Q: The target is the hydrogenase maturation factor HypA from Caldimicrobium, and the binder is a 75-residue minibinder.
Target sequence: MHEYSLFLSLLKIIEDQLKPFKNPRVSKAVLLIGEFSGIDLEYLKEVIKNFKRGTPLDRAEIIFEEEPLKVRCFSCGREGEPQENKALCPFCGSFEVKIIGGLDLILKTLEIEDEEGFSN
Starting binder sequence: QKELLDEFGLYVYFYNEDGERYFKGYLEFEDGSTAKMYYNIDNKTFKFRFDNITYSEIRKIIKIFIKIFKKFIKQ

Predicted structure:
């Protein structure tokens, strides 16, 4: 189950951030989902809903944002969203572009709450 | 309200909100990424927010905020 494996990977990343805290919980996470990431967003939402119980994400507000495909053009130097899902510069039509966004799941924002109790 | 400018976009200050007292640390980087620590003095709770910060940097930034907290709030 691809989306379940993705959730476990996300959970591991977040848990690594919580290690410095004594009694941490996540209050908010913003996930940026690339248009071309291959992620079924509605299924990912269901997986998270069903499996977050008992994890640091149990009571977190989880917000999903979509990131469109984005390119940087080497011919004109501009950045933009290509038309019709073609990797072409939307300004000059050049093929000489780099994809700079819309391919991945990104943890954009993380909010952590902790009761006073840091160890030195 | 006291403000300390250390290096490169670091700010600290005290403020009141909804009848409670807060201490805030704030870092802003050139790429627009930000890190914030809020400490509610009255109920003794922390909140940290990281926007566009890589997970490897978060732990370093938390250590900075804890050092600042100890300097201004606790001995």
């Amino acid at each position: 189950m691809h989306e379940y494996s993705l959730f476990l990977s996300l959970l591991k990343i977040i848990e690594d951030q919580l290690k410095p805290f004594k009694n941490p919980r996540v209050s908010k996470a913003v996930l940026l989902i690339g248009e071309f990431s291959g992620i079924d967003l509605e299924y990912l939402k269901e997986v998270i809903k069903n499996f977050k119980r008992g994890t640091p994400l149990d009571r977190a507000e989880i917000i999903f944002e979509e990131e469109p495909l984005k390119v940087r053009c080497f011919s004109c130097g501009r950045e933009g969203e290509p038309q019709e899902n073609k990797a072409l510069c939307p300004f000059c039509g050049s093929f000489e572009v780099k994809i700079i966004g819309g391919l991945d799941l990104i943890l954009k924002t993380l909010e952590i709450e902790d009761e006073e109790g840091f160890s030195n | 309200q006291k403000e300390l400018l250390d290096e490169f976009g670091l700010y600290v200050y005290f403020y009141n909100e909804d009848g409670e007292r807060y201490f805030k640390g704030y870092l802003e980087f050139e790429d627009g990424s930000t890190a914030k620590m809020y400490y509610n003095i009255d109920n003794k709770t922390f909140k940290f927010r990281f926007d566009n910060i890589t997970y490897s940097e978060i732990r370093k930034i938390i250590k900075i905020f804890i050092k600042i907290f100890k300097k201004f709030i606790k001995q």
Every structure and every binding effect discussed here is a computer prediction; nothing has been measured in a laboratory. Take F48I with Y55N first. F48, in the binder's fourth strand, lies against the target's F21 and F118 and pairs backbone to backbone with its I112. Y55, at the start of the binder's helix, rests on the target's I13. What happens when both change?

A: Computed binding goes down, and the starting design stays the current lead. The model finds no reliable placement for either new side chain, so there are no new contacts to read. Two aromatic side chains are lost at once, but the variant can't say which substitution matters, or whether only the pair does.

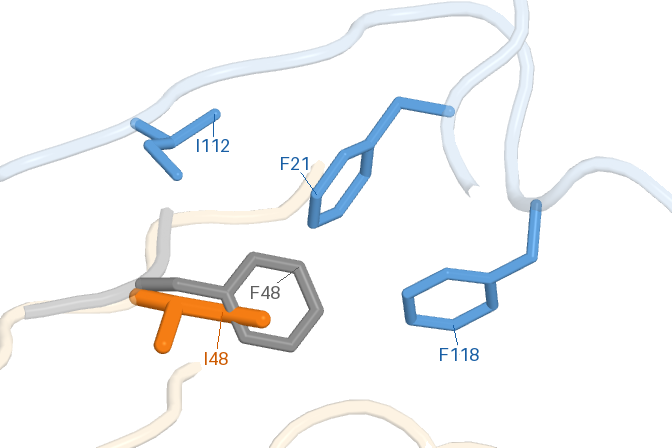
Close-up of F48I with the target's F21, I112 and F118; the old side chain is gray, the new one orange and the target's residues blue. Here and below, any dashes link polar atoms that lie close in one sampled model; the text follows the consensus of the predictions, so the two can differ.

Q: Next is I53L, alone, in the loop between the binder's fourth strand and its helix. I53 has no steady contact with the target. Does swapping one greasy side chain for another of the same size register?

A: It does: computed binding goes up, and L53 is carried forward in the current lead. L53 itself only grazes the target's L107. Elsewhere, the binder's F48 now also lies against the target's I112, and its I62 reaches Q17. Those small gains may contribute, but the direct contact is too slight to explain the result.

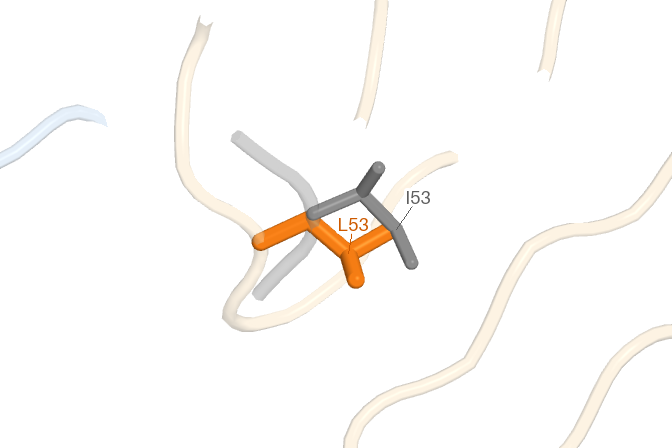
Close-up of I53L, with no target residue close enough to be drawn.

Q: With L53 in place, consider F48I plus R59M. F48 now touches the target's F21, I112 and F118 and keeps its backbone pairing with I112. R59, on the binder's helix, makes a backbone hydrogen bond to the target's Q17.

A: Computed binding holds level, so the current lead is unchanged. I48 keeps F21 and the backbone pairing but loses side-chain contact with I112 and F118. M59 keeps the backbone bond and adds side-chain contact with Q17. One plausible reading is that the gain at 59 offsets the loss at 48, though the two aren't separated.

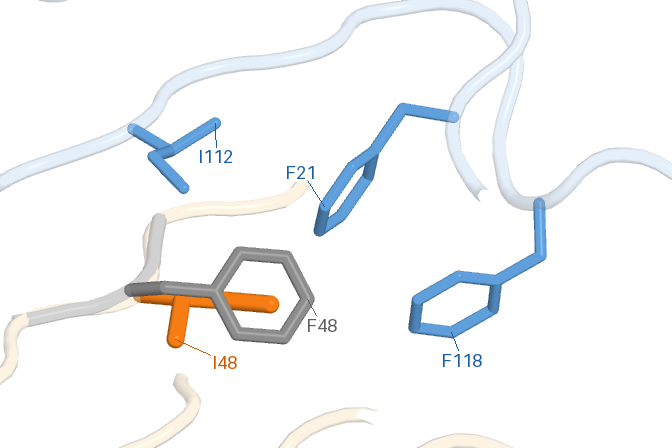
Close-up of F48I with the target's F21, I112 and F118.

Q: Now N43K with Y55N. N43 sits in a binder loop, clear of the target. Y55 touches the target's I13 and L107, and its backbone bonds to Q17. What does this pair do?

A: Computed binding goes up, and both K43 and N55 join the current lead. N55 gives up L107 but keeps I13 and the backbone bond to Q17. K43 still has no steady contact. Its added positive charge may suit a target rich in acidic residues around 111 to 116, but that is only an inference, and the credit can't be divided between the two substitutions.

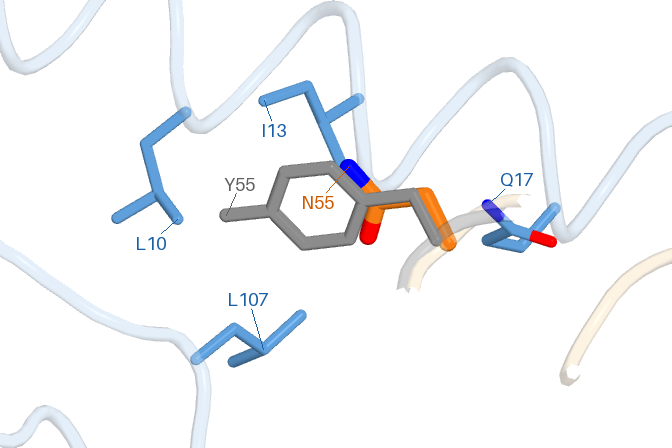
Close-up of Y55N with the target's L10, I13, Q17 and L107.

Q: What about F48I, F50L and I58M together? F48 has the contacts described before. F50, two residues along the same strand, pairs by backbone with the target's L110, and I58 on the helix rests on Q17.

A: There is no real change in computed binding, and the current lead stands. Both strand pairings survive, and I48 still touches F21 but no longer I112 or F118 with its side chain. M58 leaves Q17 for the target's L107 and L110, while the binder's K47 moves its salt bridge from E111 to E113. All three new side chains are still hydrophobic, which may be why the exchange comes out even.

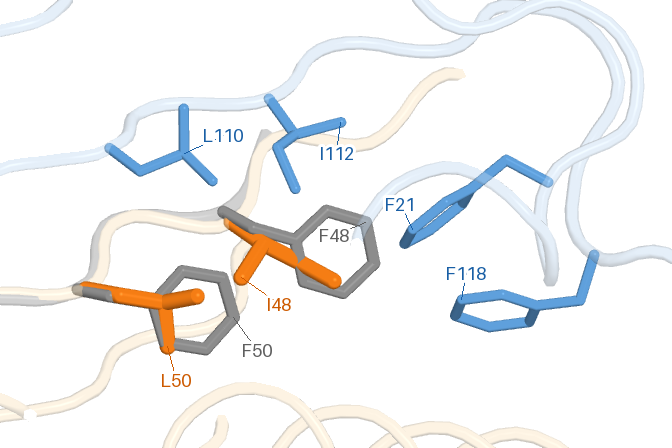
Close-up of F48I and F50L with the target's F21, L110, I112 and F118.

Q: Try M37F by itself. M37 is in the binder's third strand and has no steady contact with the target.

A: Computed binding goes down, so M37 stays. F37 makes no steady contact either. Around it, the binder's F46 gains the target's F21 while F48 loses I112. The bulkier aromatic ring may disturb its neighbors, but one contact gained and one lost don't really account for the drop.

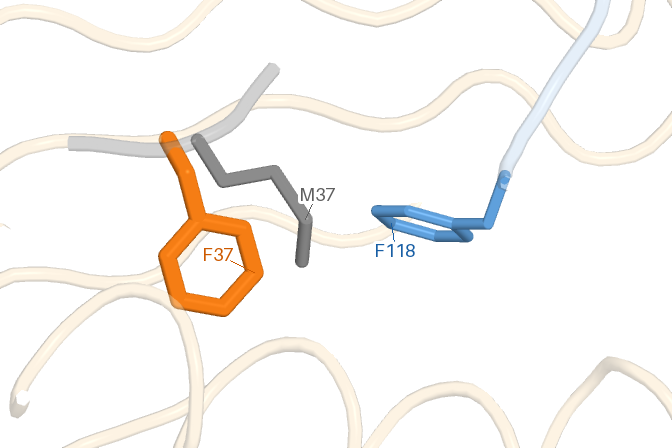
Close-up of M37F with the target's F118.

Q: K44S and F48H come next. K44, in the fourth strand, is just within reach of the target's E115. F48 lies among the target's F21, I112 and F118, with its backbone paired to I112.

A: Here computed binding goes down by a large margin, and neither substitution is kept. The model can't place S44 or H48 dependably. The likely cost is chemical: the pair removes a positive charge near an acidic residue and puts a polar ring where a hydrophobic one sat. How much each contributes is unknown.

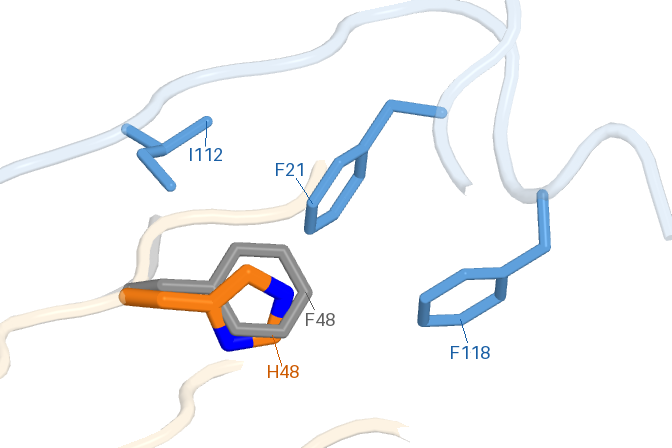
Close-up of F48H with the target's F21, I112 and F118.

Q: Then three helix positions at once: N55L, R59L and K70H. N55 touches the target's I13 and has its backbone bond to Q17, R59 grazes Q17, and K70 has no steady contact.

A: Computed binding goes down sharply, and the current lead is kept. L55 touches I13 and Q17 but loses the backbone bond. L59 brushes D16 and Q17, and H70 just reaches F118. Farther off, the binder's T45 loses E115 and its F46 loses G117. Two basic side chains are replaced next to an acidic target, which may hurt, but the three effects can't be pulled apart.

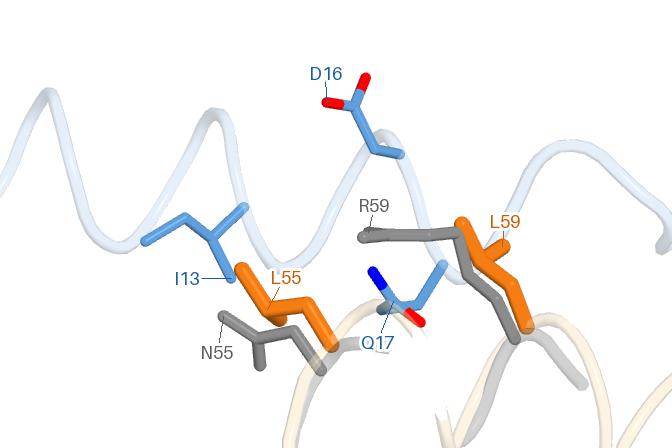
Close-up of N55L and R59L with the target's I13, D16 and Q17.

Q: How about F46H, N55H and I66N? F46 pairs by backbone with the target's D114 and lies against G117 and F118. N55 has its contacts with I13 and Q17, and I66, farther along the helix, rests on F118.

A: This also brings a large fall in computed binding, and nothing is carried forward. None of the three new side chains gets a trustworthy position. Two hydrophobic residues that met the target's F118 have become polar, a likely source of trouble, though the trio doesn't reveal which change dominates.

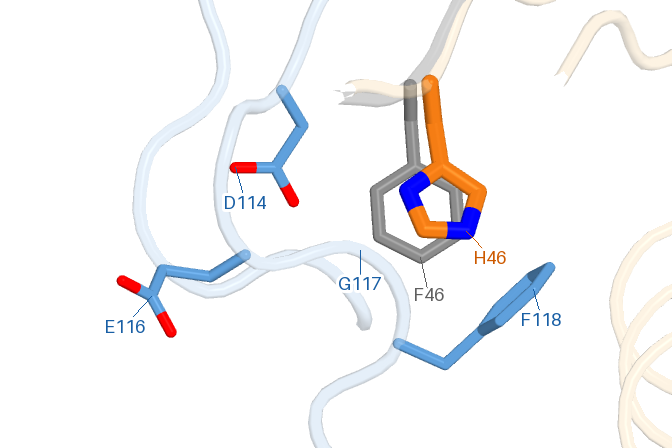
Close-up of F46H with the target's D114, E116, G117 and F118.

Q: Next, R49T, F50E and D51L, three neighbors at the end of the fourth strand. R49 touches the target's T109 and E111 and forms a salt bridge with E111, despite lying near the like-charged K28. F50 pairs by backbone with L110, and D51 hydrogen-bonds to T109.

A: Computed binding goes down heavily, and the binder is modelled in a different pose. T49 now bonds to and touches T109, while E50 and L51 both pair by backbone with the target's K108. The salt bridge to E111 is gone, and E50 adds negative charge beside an acidic strand, so charge is a reasonable suspect. The current lead keeps its original three residues.

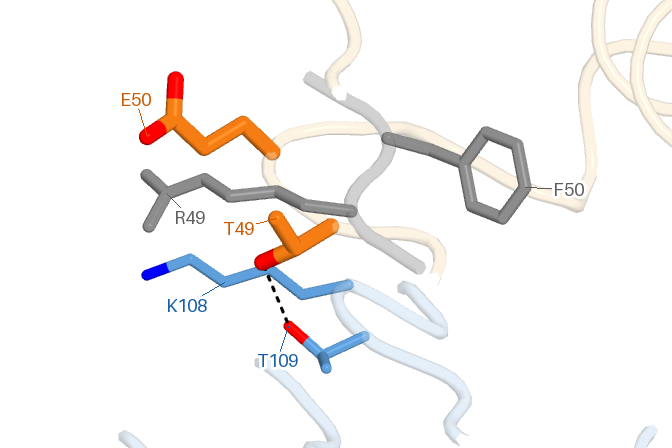
Close-up of R49T and F50E with the target's K108 and T109, the old binder laid onto the new pose.

Q: Consider N55L again, this time with F69Y. N55 still has I13 and the backbone bond to Q17, and F69, late in the helix, lies against the target's F118.

A: Computed binding goes down, again by a lot, and both old residues remain. Neither L55 nor Y69 can be placed with confidence. Tyrosine brings a polar group to a greasy contact, and leucine removes a polar side chain at 55; either could be at fault.

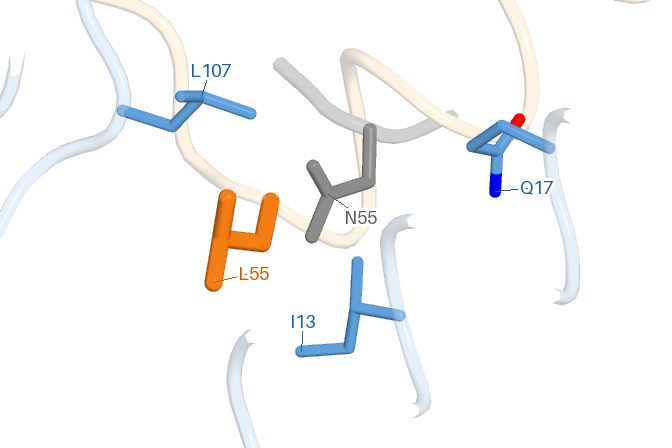
Close-up of N55L with the target's I13, Q17 and L107.

Q: What does T45S do alone? T45, in the fourth strand, touches the target's E115.

A: Computed binding stays about where it was, so T45 remains in the current lead. S45 still touches E115. Both side chains are small and polar, which probably explains why the swap passes almost unnoticed.

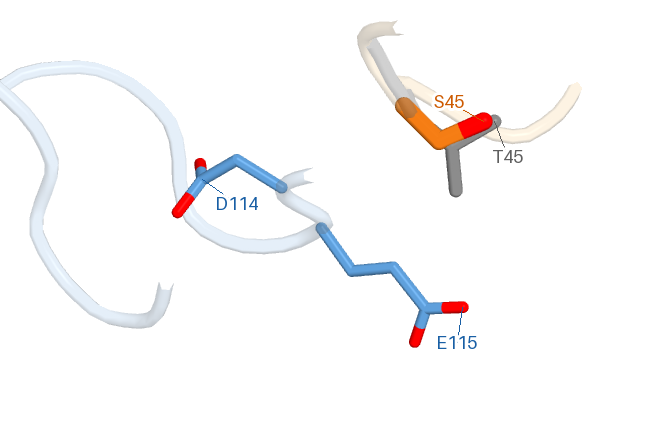
Close-up of T45S with the target's D114 and E115.

Q: Now F46I, F48I and R59K together. F46 has its pairing with D114 and its contacts with G117 and F118. F48 has F21, I112 and F118, and R59 grazes Q17.

A: Computed binding goes up, and all three substitutions enter the current lead. I46 keeps every contact F46 had. I48 keeps F21, F118 and the backbone pairing, losing only side-chain contact with I112, and K59 still grazes Q17. The binder's M37 now reaches F118, and F50 lies against L110. Isoleucine is smaller than phenylalanine yet still hydrophobic, which may let the neighbors settle closer. The gain belongs to the set, not to any one member.

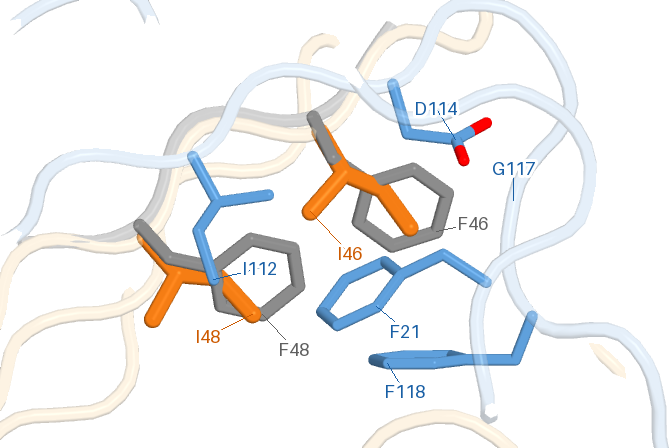
Close-up of F46I and F48I with the target's F21, I112, D114, G117 and F118.

Q: From that lead, take F50V, D51L and N55S. F50 pairs with and touches the target's L110, D51 hydrogen-bonds to T109, and N55 contacts I13 and Q17.

A: Computed binding goes down by a wide margin, and the current lead is unchanged. No dependable position emerges for any of the new residues. Leucine's side chain can't replace the hydrogen bond D51 makes, which is one probable loss, but the other two substitutions may matter as much.

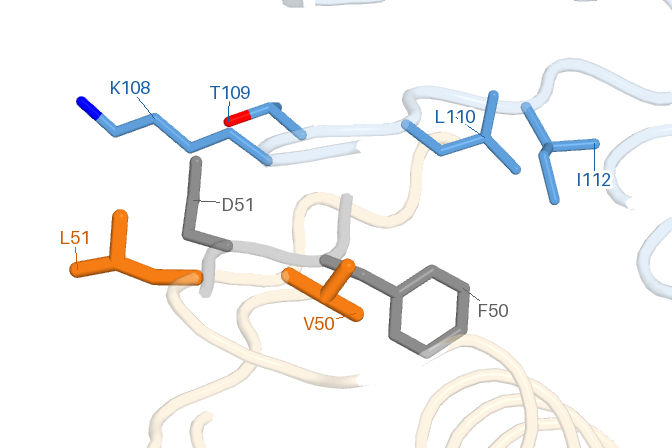
Close-up of F50V and D51L with the target's K108, T109, L110 and I112.

Q: I46Q, alone, is a cleaner question. I46 pairs by backbone with D114 and lies against G117 and F118. What if it becomes polar?

A: Computed binding goes down a long way, and I46 stays. Yet Q46 looks busy: it keeps the backbone pairing, adds a hydrogen bond to D114, and touches F21, D114 and F118, losing only G117. The likely reason is that a polar side chain is costly to bury beside the target's phenylalanines, and the extra bond doesn't repay it.

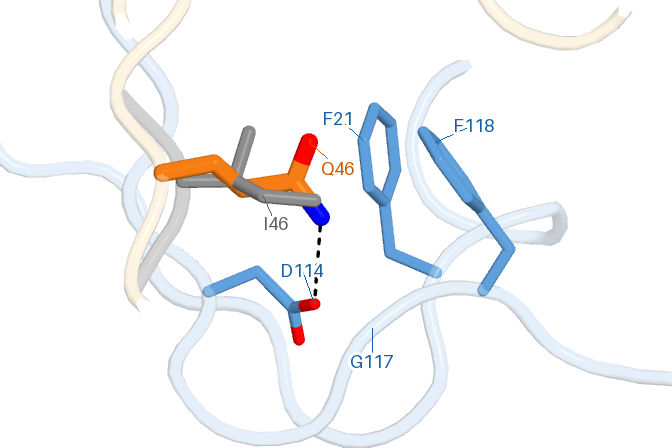
Close-up of I46Q with the target's F21, D114, G117 and F118.

Q: And K44G, F50L and I73L? K44 is at the fringe of the target's D114, E115 and E116. F50 pairs with and touches L110, and I73, near the end of the helix, has no steady contact.

A: Computed binding goes down severely, and none of the three is adopted. G44 still skirts the same acidic residues, plus G117, but without a positive charge to offer them. L50 keeps its pairing and loses side-chain contact with L110, and L73 touches nothing steadily. The missing charge is a plausible cause, not an isolated one.

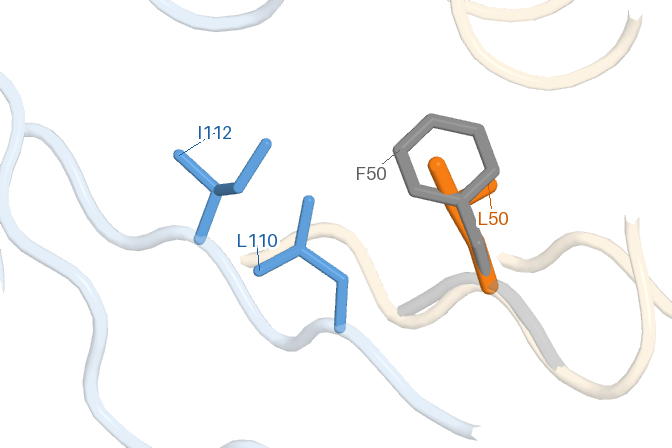
Close-up of F50L with the target's L110 and I112.

Q: Next, I46P with F50L. I46 has its pairing with D114 and its contacts with G117 and F118, and F50 has L110.

A: Computed binding goes down drastically, and the current lead holds. The model has no firm position for P46 or L50. Proline is a poor fit for a paired strand, so it is the likelier culprit, though F50L changes alongside it.

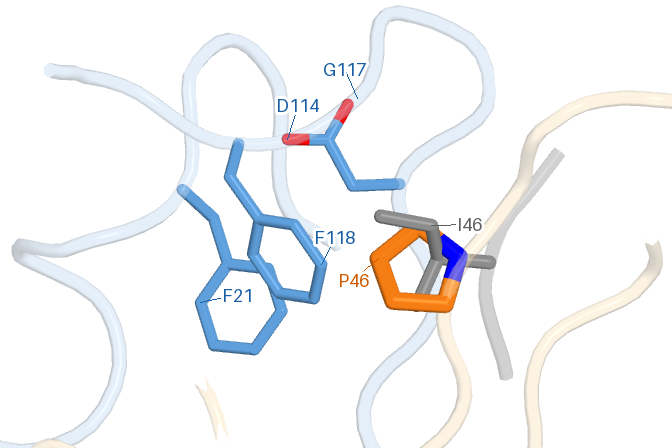
Close-up of I46P with the target's F21, D114, G117 and F118.

Q: What of T45S with F50L? T45 touches E115, and F50 pairs with and touches L110.

A: Computed binding goes down, and neither is kept. S45 only skims D114 and E115, while L50 retains its pairing but not its side-chain contact with L110. The binder's M37 and I48 both lose F118, and I46 loses G117. T45S alone made little difference in an earlier lead, so suspicion leans toward the smaller, non-aromatic L50, without settling it.

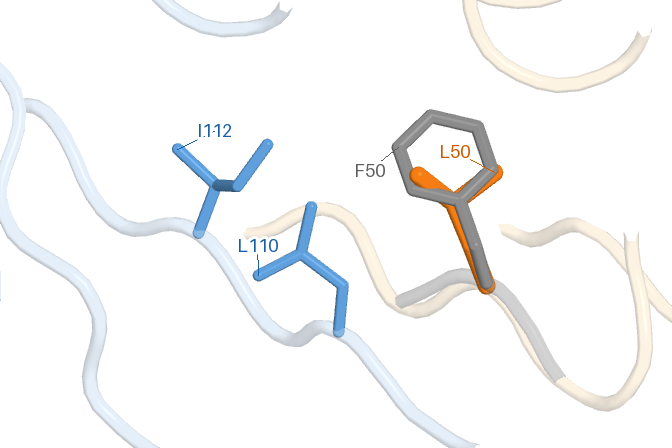
Close-up of F50L with the target's L110 and I112.

Q: Which design finishes best, and what does this target want from a binder?

A: The best is the lead carrying N43K, F46I, F48I, I53L, Y55N and R59K, with computed binding far above the start.
Final binder sequence: QKELLDEFGLYVYFYNEDGERYFKGYLEFEDGSTAKMYYNIDKKTIKIRFDNLTNSEIKKIIKIFIKIFKKFIKQ

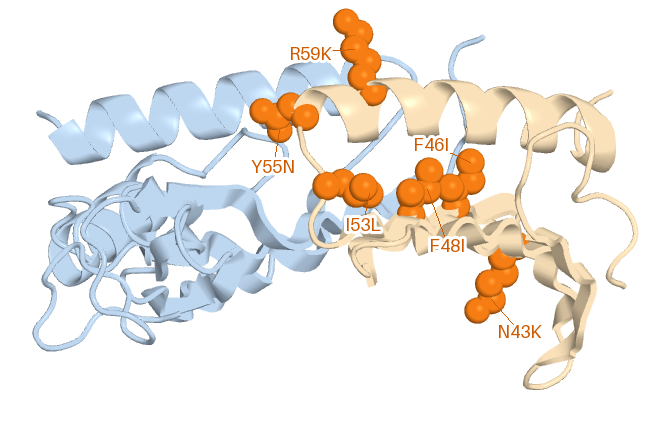
The whole final complex, with the target pale blue, the binder pale orange, and the side chains that differ from the start as orange spheres.

Q: Which positions carry that interface, and what should a designer keep or avoid?

A: The fourth strand carries much of it, pairing with the target's strand from L110 to D114. The predictions favor hydrophobic side chains at 46 and 48, facing F118 and, from 48, F21. Isoleucine serves well at both in the final set. Glutamine at 46 is clearly unfavorable by itself; histidine at either position and proline at 46 appear only in poor combinations.

At 50, phenylalanine is the safer choice: leucine held level once but sat in three weaker variants later, always with company. Keeping R49 for E111 and D51 for T109 looks sensible, though their replacements were never tested singly. A small polar residue suits 45, and lysine at 44 seems worth keeping near the acidic residues 114 to 116.

On the helix, asparagine works at 55, while leucine, histidine and serine there occur only in much weaker combinations. I58, I62, I66 and F69 supply greasy contacts with Q17, P20 and F118, and K70 hydrogen-bonds to the backbone of N120. Lysine suits 59, though methionine there came out level in one pair.

Overall, the predictions favor greasy side chains against F21 and F118, positive charge near the acidic stretch, and an unbroken paired strand. They warn against burying polar groups beside those phenylalanines, even when a new hydrogen bond forms.